Designing a minibinder against Bacteroidales RecX

The target is the regulatory protein RecX from a Bacteroidales bacterium.

Target sequence: MANTTAGERMLYEEFLEKARRFCAYRDRCKKETADRLSQLGANRDLTAKILDTLLQEGFLDEQRFARAYARGKFEHNHWGRTRIKQELAFRQIDENTIAEALFEIDENKYLEVLNDIAAKKLKSLKEPSDFTARGKTAEHCIRKGFEPDLVWRVINKL

Starting binder sequence: MSAEEVLNEFKDIAKEKFEKNGVKSSPVAFSYLRWFAMALEDYLETGDKKNLDEIIEILKEKSERNNDDLSIMAKYILEVYEKYQ

Co-folded model of the target and the binder:
Amino acid sequence: MANTTAGERMLYEEFLEKARRFCAYRDRCKKETADRLSQLGANRDLTAKILDTLLQEGFLDEQRFARAYARGKFEHNHWGRTRIKQELAFRQIDENTIAEALFEIDENKYLEVLNDIAAKKLKSLKEPSDFTARGKTAEHCIRKGFEPDLVWRVINKL
Amino acid sequence: MSAEEVLNEFKDIAKEKFEKNGVKSSPVAFSYLRWFAMALEDYLETGDKKNLDEIIEILKEKSERNNDDLSIMAKYILEVYEKYQ
Repeated sequence: MANTTAGERMLYEEFLEKARRFCAYRDRCKKETADRLSQLGANRDLTAKILDTLLQEGFLDEQRFARAYARGKFEHNHWGRTRIKQELAFRQIDENTIAEALFEIDENKYLEVLNDIAAKKLKSLKEPSDFTARGKTAEHCIRKGFEPDLVWRVINKL
Repeated sequence: MSAEEVLNEFKDIAKEKFEKNGVKSSPVAFSYLRWFAMALEDYLETGDKKNLDEIIEILKEKSERNNDDLSIMAKYILEVYEKYQ
């Protein structure tokens, strides 16, 4: 009984320190941190306690994570909002947090990036017709996560 | 029939087909329906079948490659096309 209580405190502190290091390396979400703790052998109850502590300490902050994720994927990978939303939803980030993160992407910059991607893709294609080249350009942009109506508005002006 | 009318009419049917097959649809799959609808509208307005023939060949290729939402959409479009020839 005494060894069980002391052992539980030692396990909690060991996993908590590992989780702090995991979160300090880069922003993490709750799901990713829970998955890492499970991978390390923490049970569900211990994981929940550790997540609560990390949130209280500020090592986990899902708003901070979502904003950094959205900014990084848009700026460096040129993902559109639909794809970023899907990936954040997969990570169990709530809808309001996702919406706030996506809102921080400047709309003028978003359109500028889409225009550049569409124009470059259209120019690169060797298709038998302009119609087919534009269709394949739309597919490319939609796969990157840009909204279909917006994609076609941009392509129609090229 | 306009491209918008084609898209709207077949969009709901395509959604039902995805649901019944347990396959999650995507904007990419529906972009092929829109692309077909535009080609069909062009053909009906001009009589020139070139763009329609091109998208049909692409859809035949897509229908044979995967068992995903894109292949299901391509097969559906091809079934519709054969019905109206």

Every effect described here comes from a model of the complex, so structures and outcomes alike are computed, not measured.

Design 1. R34Y and A39V change helix 2 of the starting binder, which serves as the reference until another design improves on it. R34 forms a salt bridge with target D149 and lies against target W152, while A39 touches target F131. Computed binding goes down. Y34 meets target P148, D149 and W152, and V39 still reaches F131, but the binder shifts, bringing its E19 near the like-charged D149. Either new side chain may fit poorly.

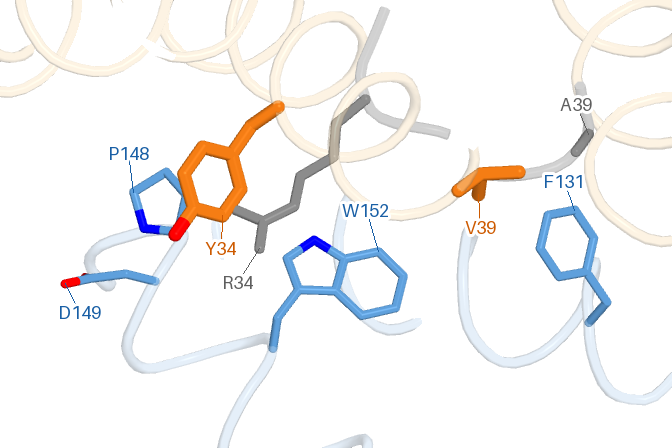
R34Y and A39V beside target F131, P148, D149 and W152, with old side chains gray, new ones orange and target residues blue. Each close-up shows one of several predicted models, with close polar atoms joined by dashes; the discussion ignores those that don't recur across predictions.

Design 2. The replacements are P27I, A39G, I58E and L70E. Besides A39's contact with target F131, the old residues only graze the target: P27 at I142 and P148, I58 at T132 and K136, and L70 at R143. This is a far poorer predicted binder, and the model cannot place it reliably. Glycine in a helix and charges at two hydrophobic positions may destabilize the binder itself.

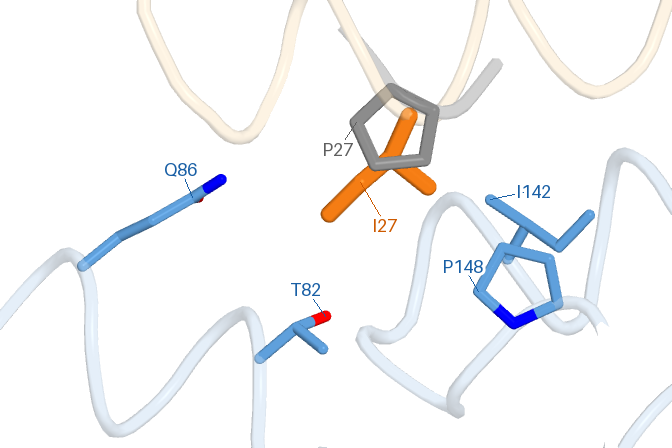
P27I with target T82, Q86, I142 and P148.

Design 3. S25D, P27N, R34Q and M38P all fall in helix 2. S25 has no lasting target contact, P27 brushes target I142 and P148, R34 pairs with target D149, and M38 rests on target F131 and W152. Computed binding drops steeply, with no dependable pose. Proline is a natural suspect, since it interrupts backbone hydrogen bonding within the main contact helix.

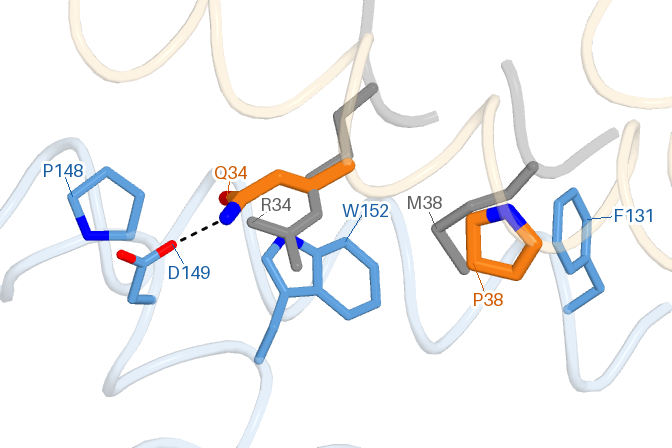
R34Q and M38P with target F131, P148, D149 and W152.

Design 4. P27D replaces the proline near target I142 and P148, and R34Q replaces the arginine that meets target D149 and W152. The result is a better predicted binder and becomes the reference. D27 sits against target P148, and Q34 keeps the W152 contact, so the salt bridge is dispensable here. Aspartate often stabilizes the first turn of a helix, which could help, though the two contributions cannot be separated.

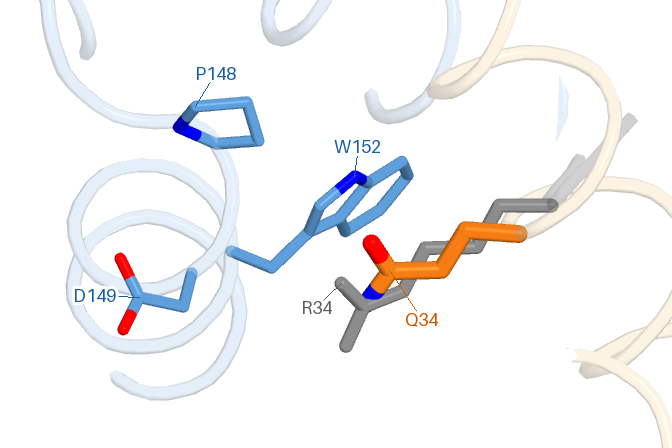
R34Q with target P148, D149 and W152.

Design 5. Y32L alone replaces a helix 2 tyrosine that both lies against target E139 and hydrogen-bonds to it. Computed binding goes down. L32 makes no persistent target contact, and binder Q34 leaves target W152, although binder S31 gains a hydrogen bond there. Leucine probably lacks both the reach and the hydroxyl needed to engage the glutamate.

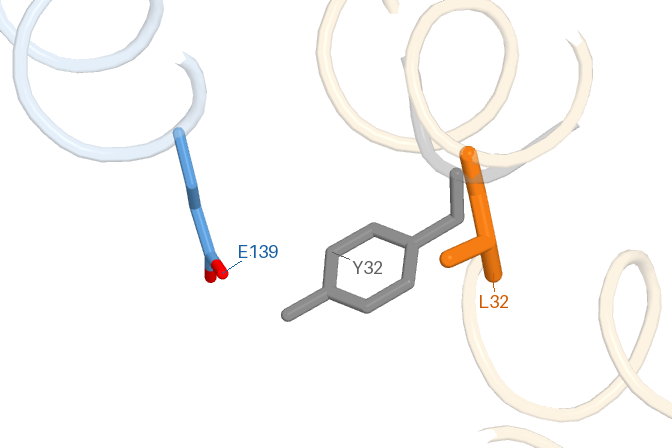
Y32L with target E139.

Design 6. This design combines V28T, K50A, E54D and I58T. V28 nestles against target E139, I142 and R143. On helix 3, E54 hydrogen-bonds to target S129 and T132, I58 skims T132, and K50 has no regular partner. Predicted binding is much weaker, and no reliable pose emerges. Threonine puts a hydroxyl into a nonpolar contact and aspartate shortens a hydrogen-bonding side chain, so either could contribute.

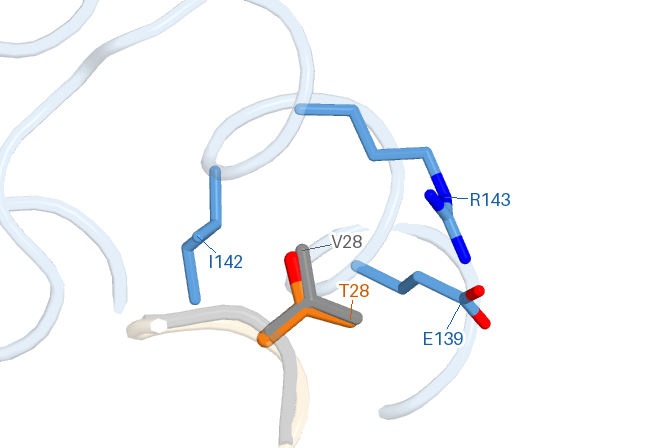
V28T overlaid on the reference pose, with target E139, I142 and R143.

Design 7. A39V enlarges the alanine against target F131, and L70A trims a helix 4 leucine at the edge of target R143. Computed binding falls sharply. V39 still touches F131, now joined by binder E54 and I55, but A70 is out of contact, and binder D27, Q34 and W35 lose packing on target P148, W152 and T132, respectively. Valine may crowd the interface, or the lost leucine may loosen the binder's fold.

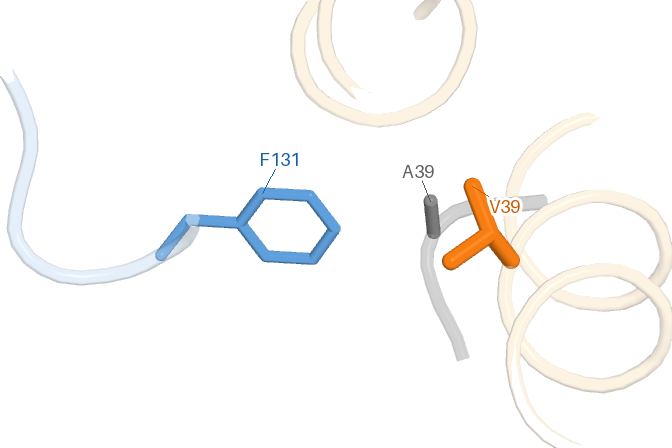
A39V with target F131.

Design 8. K24V replaces a helix 2 lysine that has no steady contact with the target. Computed binding goes up, and this design is the new reference. V24 packs against target T82, R83, Q86 and R143, and its backbone hydrogen-bonds to Q86. Neighboring binder V23 also gains contact with T82 and a backbone bond to Q86. A compact, uncharged side chain probably settles between two target arginines that would repel lysine.

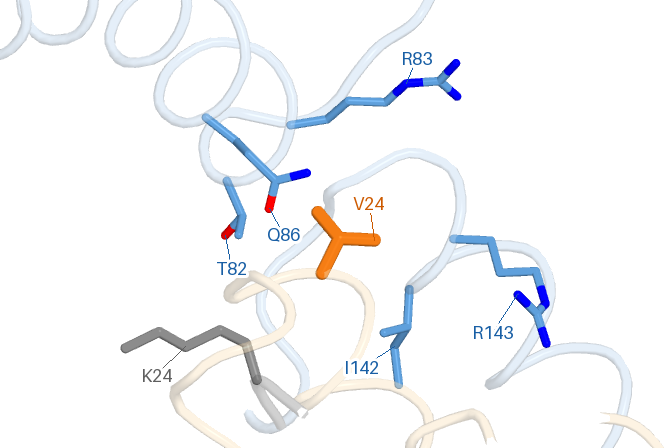
K24V with target T82, R83, Q86, I142 and R143, the old binder overlaid on the new pose.

Design 9. N51V changes a helix 3 asparagine lying against target F131. Predicted binding is essentially unchanged, and design 8 remains the reference. V51 makes the same contact, which suggests that this position needs neither the amide nor a more hydrophobic surface.

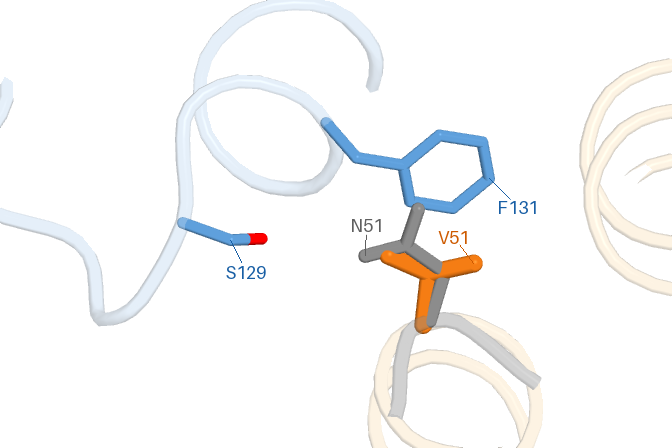
N51V with target S129 and F131.

Design 10. V23N, V28E, Q34V and N51V come together. V23 meets target T82 and Q86, V28 target I142 and R143, Q34 target W152, and N51 target F131. The design is a much poorer predicted binder, with no trustworthy placement. N51V is neutral alone, so suspicion falls on the other three. V28E in particular would put a charge against hydrophobic I142 and near acidic target E139.

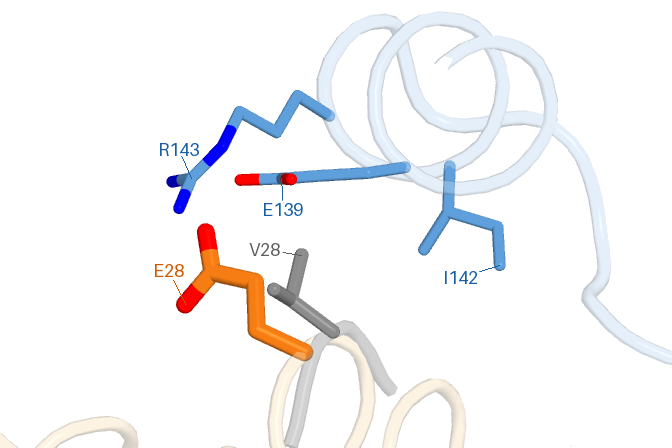
V28E overlaid on the reference pose, with target E139, I142 and R143.

Design 11. The replacements are A14V, V23T, F30Y and E64K. Only V23, in the loop before helix 2, consistently touches the target, packing on T82 and bonding to Q86 through its backbone. Computed binding rises, making this the reference. T23 keeps only packing against Q86, Y30 reaches target P148, and V14 and K64 stay clear. Binder Q34 gains a hydrogen bond to target D149, while binder E54 and I55 close onto target F131. The broader contact may explain the gain, but no single replacement can be credited.

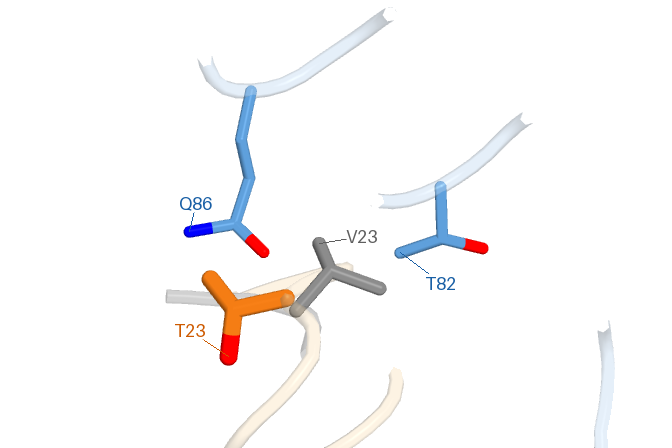
V23T with target T82 and Q86.

Design 12. K15V changes a helix 1 lysine with no stable target contact. This is a poorer predicted binder. V15 does not touch the target either, yet binder T23 loses target Q86, and binder V24 loses target T82 and R83. The effect appears indirect: valine suits helices less well than lysine and may disturb how the following loop is presented.

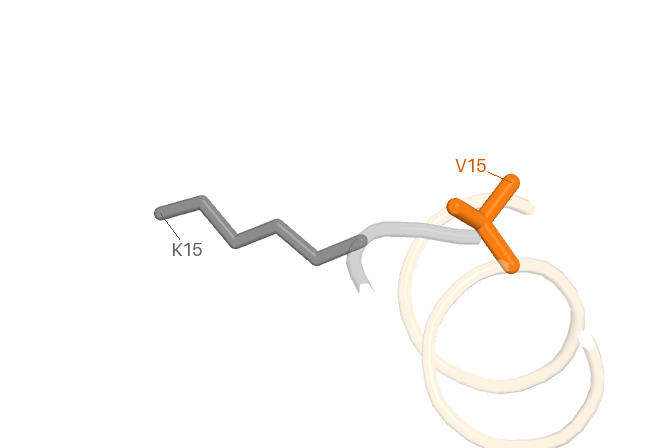
K15V with the old binder overlaid on the new pose and no target residue near enough to draw.

Design 13. S26G and E45K alter two helix 2 residues without regular target partners. Computed binding holds about level, so design 11 stays the reference. Neither new residue reaches the target. Binder E54 and I55 lose their packing on target F131, which suggests that those contacts add little.

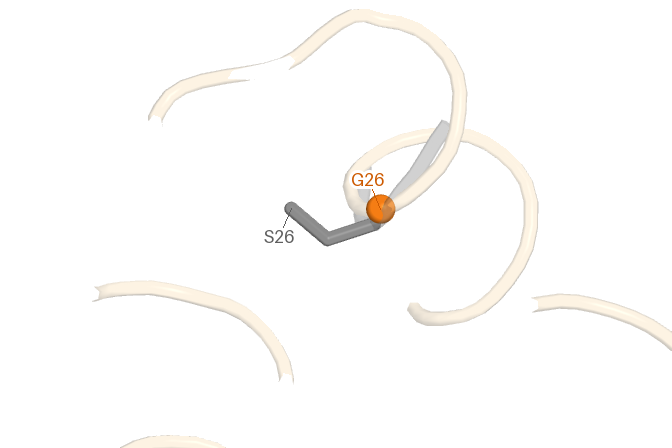
S26G, with no target residue near enough to draw.

Design 14. This design carries D27N, W35M, L44A and Y76A. D27 hydrogen-bonds to target T82 and touches target P148, W35 covers target F131, T132, G135 and W152, and L44 and Y76 are out of contact. Predicted binding barely moves, and the reference stands. N27 keeps P148 without the hydrogen bond, M35 keeps all but T132, and binder E54 slips off F131. A flexible hydrophobic side chain seems able to stand in for tryptophan.

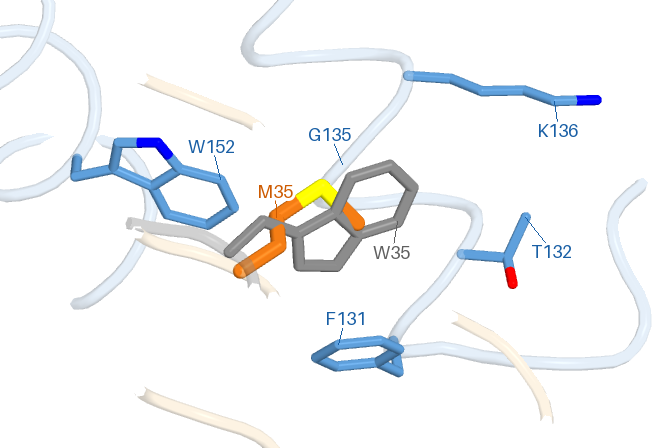
W35M with target F131, T132, G135, K136 and W152.

Design 15. S63A in helix 3 and D68P in the following loop replace residues that make no sustained target contact. Computed binding stays much the same, as does the choice of reference. Both new residues remain off the interface, and a loop can often accommodate proline more readily than the middle of a helix can.

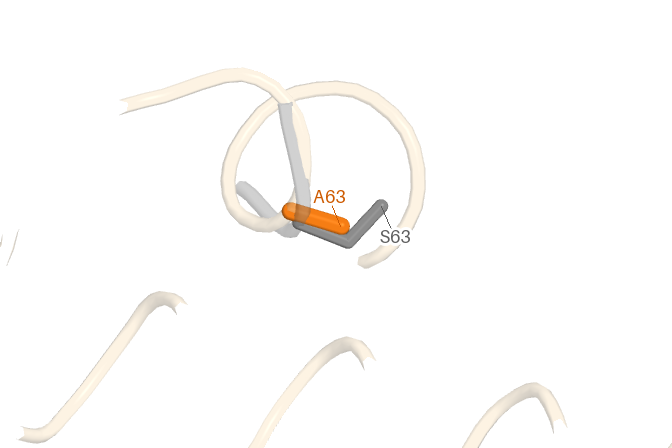
S63A, with no target residue near enough to draw.

Design 16. The replacements are D27N, Y30K, K50R and L70G. D27 meets target T82 and P148, Y30 also rests on P148, L70 grazes target R143, and K50 has no steady partner. Computed binding goes down a long way. The binder adopts a different pose, with N27 on target F131, G135 and W152, R50 bonded to the backbone of target A89 and I93, and K30 and G70 out of contact. Since design 14 tolerates N27, losing the ring at 30 or placing glycine in helix 4 is a likelier cause.

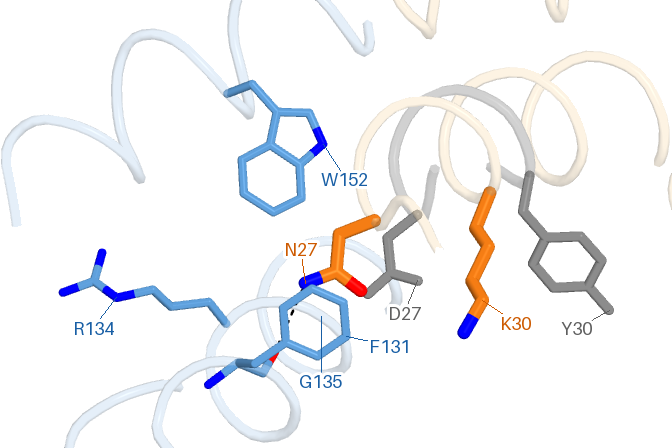
D27N and Y30K with target F131, R134, G135 and W152, the old binder overlaid on the new pose.

Design 17. V28I, Q34N, M38F and K50E are made together. V28 contacts target E139, I142 and R143, Q34 bonds to target D149, and Q34 and M38 both touch target W152, while K50 lacks a lasting contact. This is a far poorer predicted binder, for which the model finds no convincing pose. Extra bulk at 28 or 38 may not fit, and asparagine may fall short of D149.

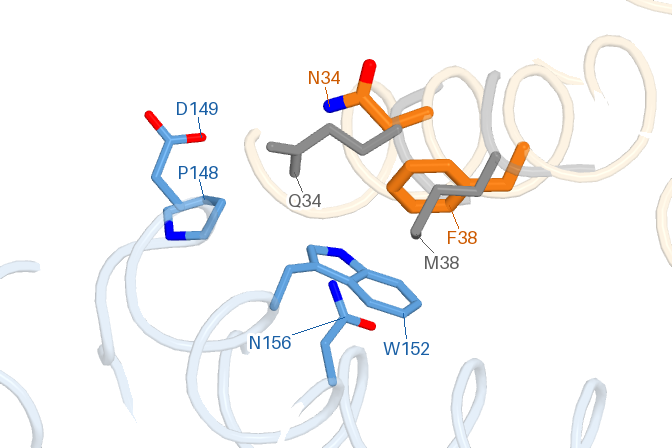
M38F and Q34N with target P148, D149, W152 and N156.

Design 11 is the best overall, a far better predicted binder than the start, with a confidently modelled interface. It carries A14V, V23T, K24V, P27D, F30Y, R34Q and E64K.

Final binder sequence: MSAEEVLNEFKDIVKEKFEKNGTVSSDVAYSYLQWFAMALEDYLETGDKKNLDEIIEILKEKSKRNNDDLSIMAKYILEVYEKYQ

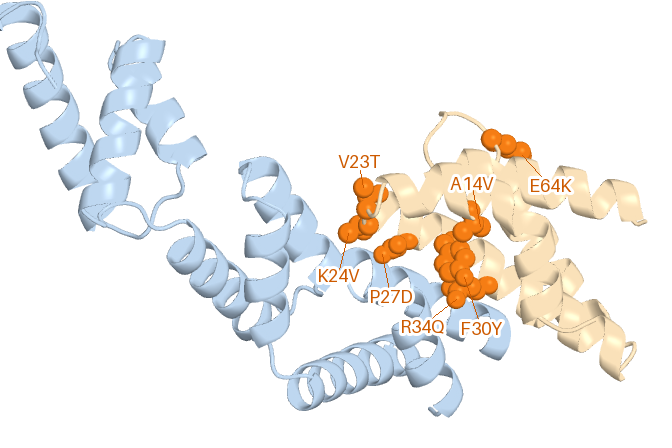
The final complex, with the target pale blue, the binder pale orange and side chains that differ from the start as orange spheres.

The predictions favor a binder whose helix 2 carries the interface. The clearest preferences, each from a single replacement, are compact, uncharged valine at binder position 24, against target T82, R83, Q86 and R143, and tyrosine at 32, bonded to target E139. They also favor keeping V28 against target I142 and R143, along with D27 and Y30 by target P148 and neutral, polar Q34 at target D149 and W152, although these positions change only in combination with others.

Around target F131 and W152, the favored binder surface is hydrophobic, with tryptophan or methionine at 35, M38 and a small A39. Helix 3 adds hydrogen bonds from E54 to target S129 and T132, and accepts asparagine or valine at 51.

The predictions argue against lysine at binder position 24, leucine at 32 and valine at 15. Every design that replaces V28, M38, A39, K50, I58 or L70 also loses predicted binding, though none isolates the cause. Several of these residues hardly touch the target, so preserving the binder's helices and fold appears to matter alongside the contacts themselves.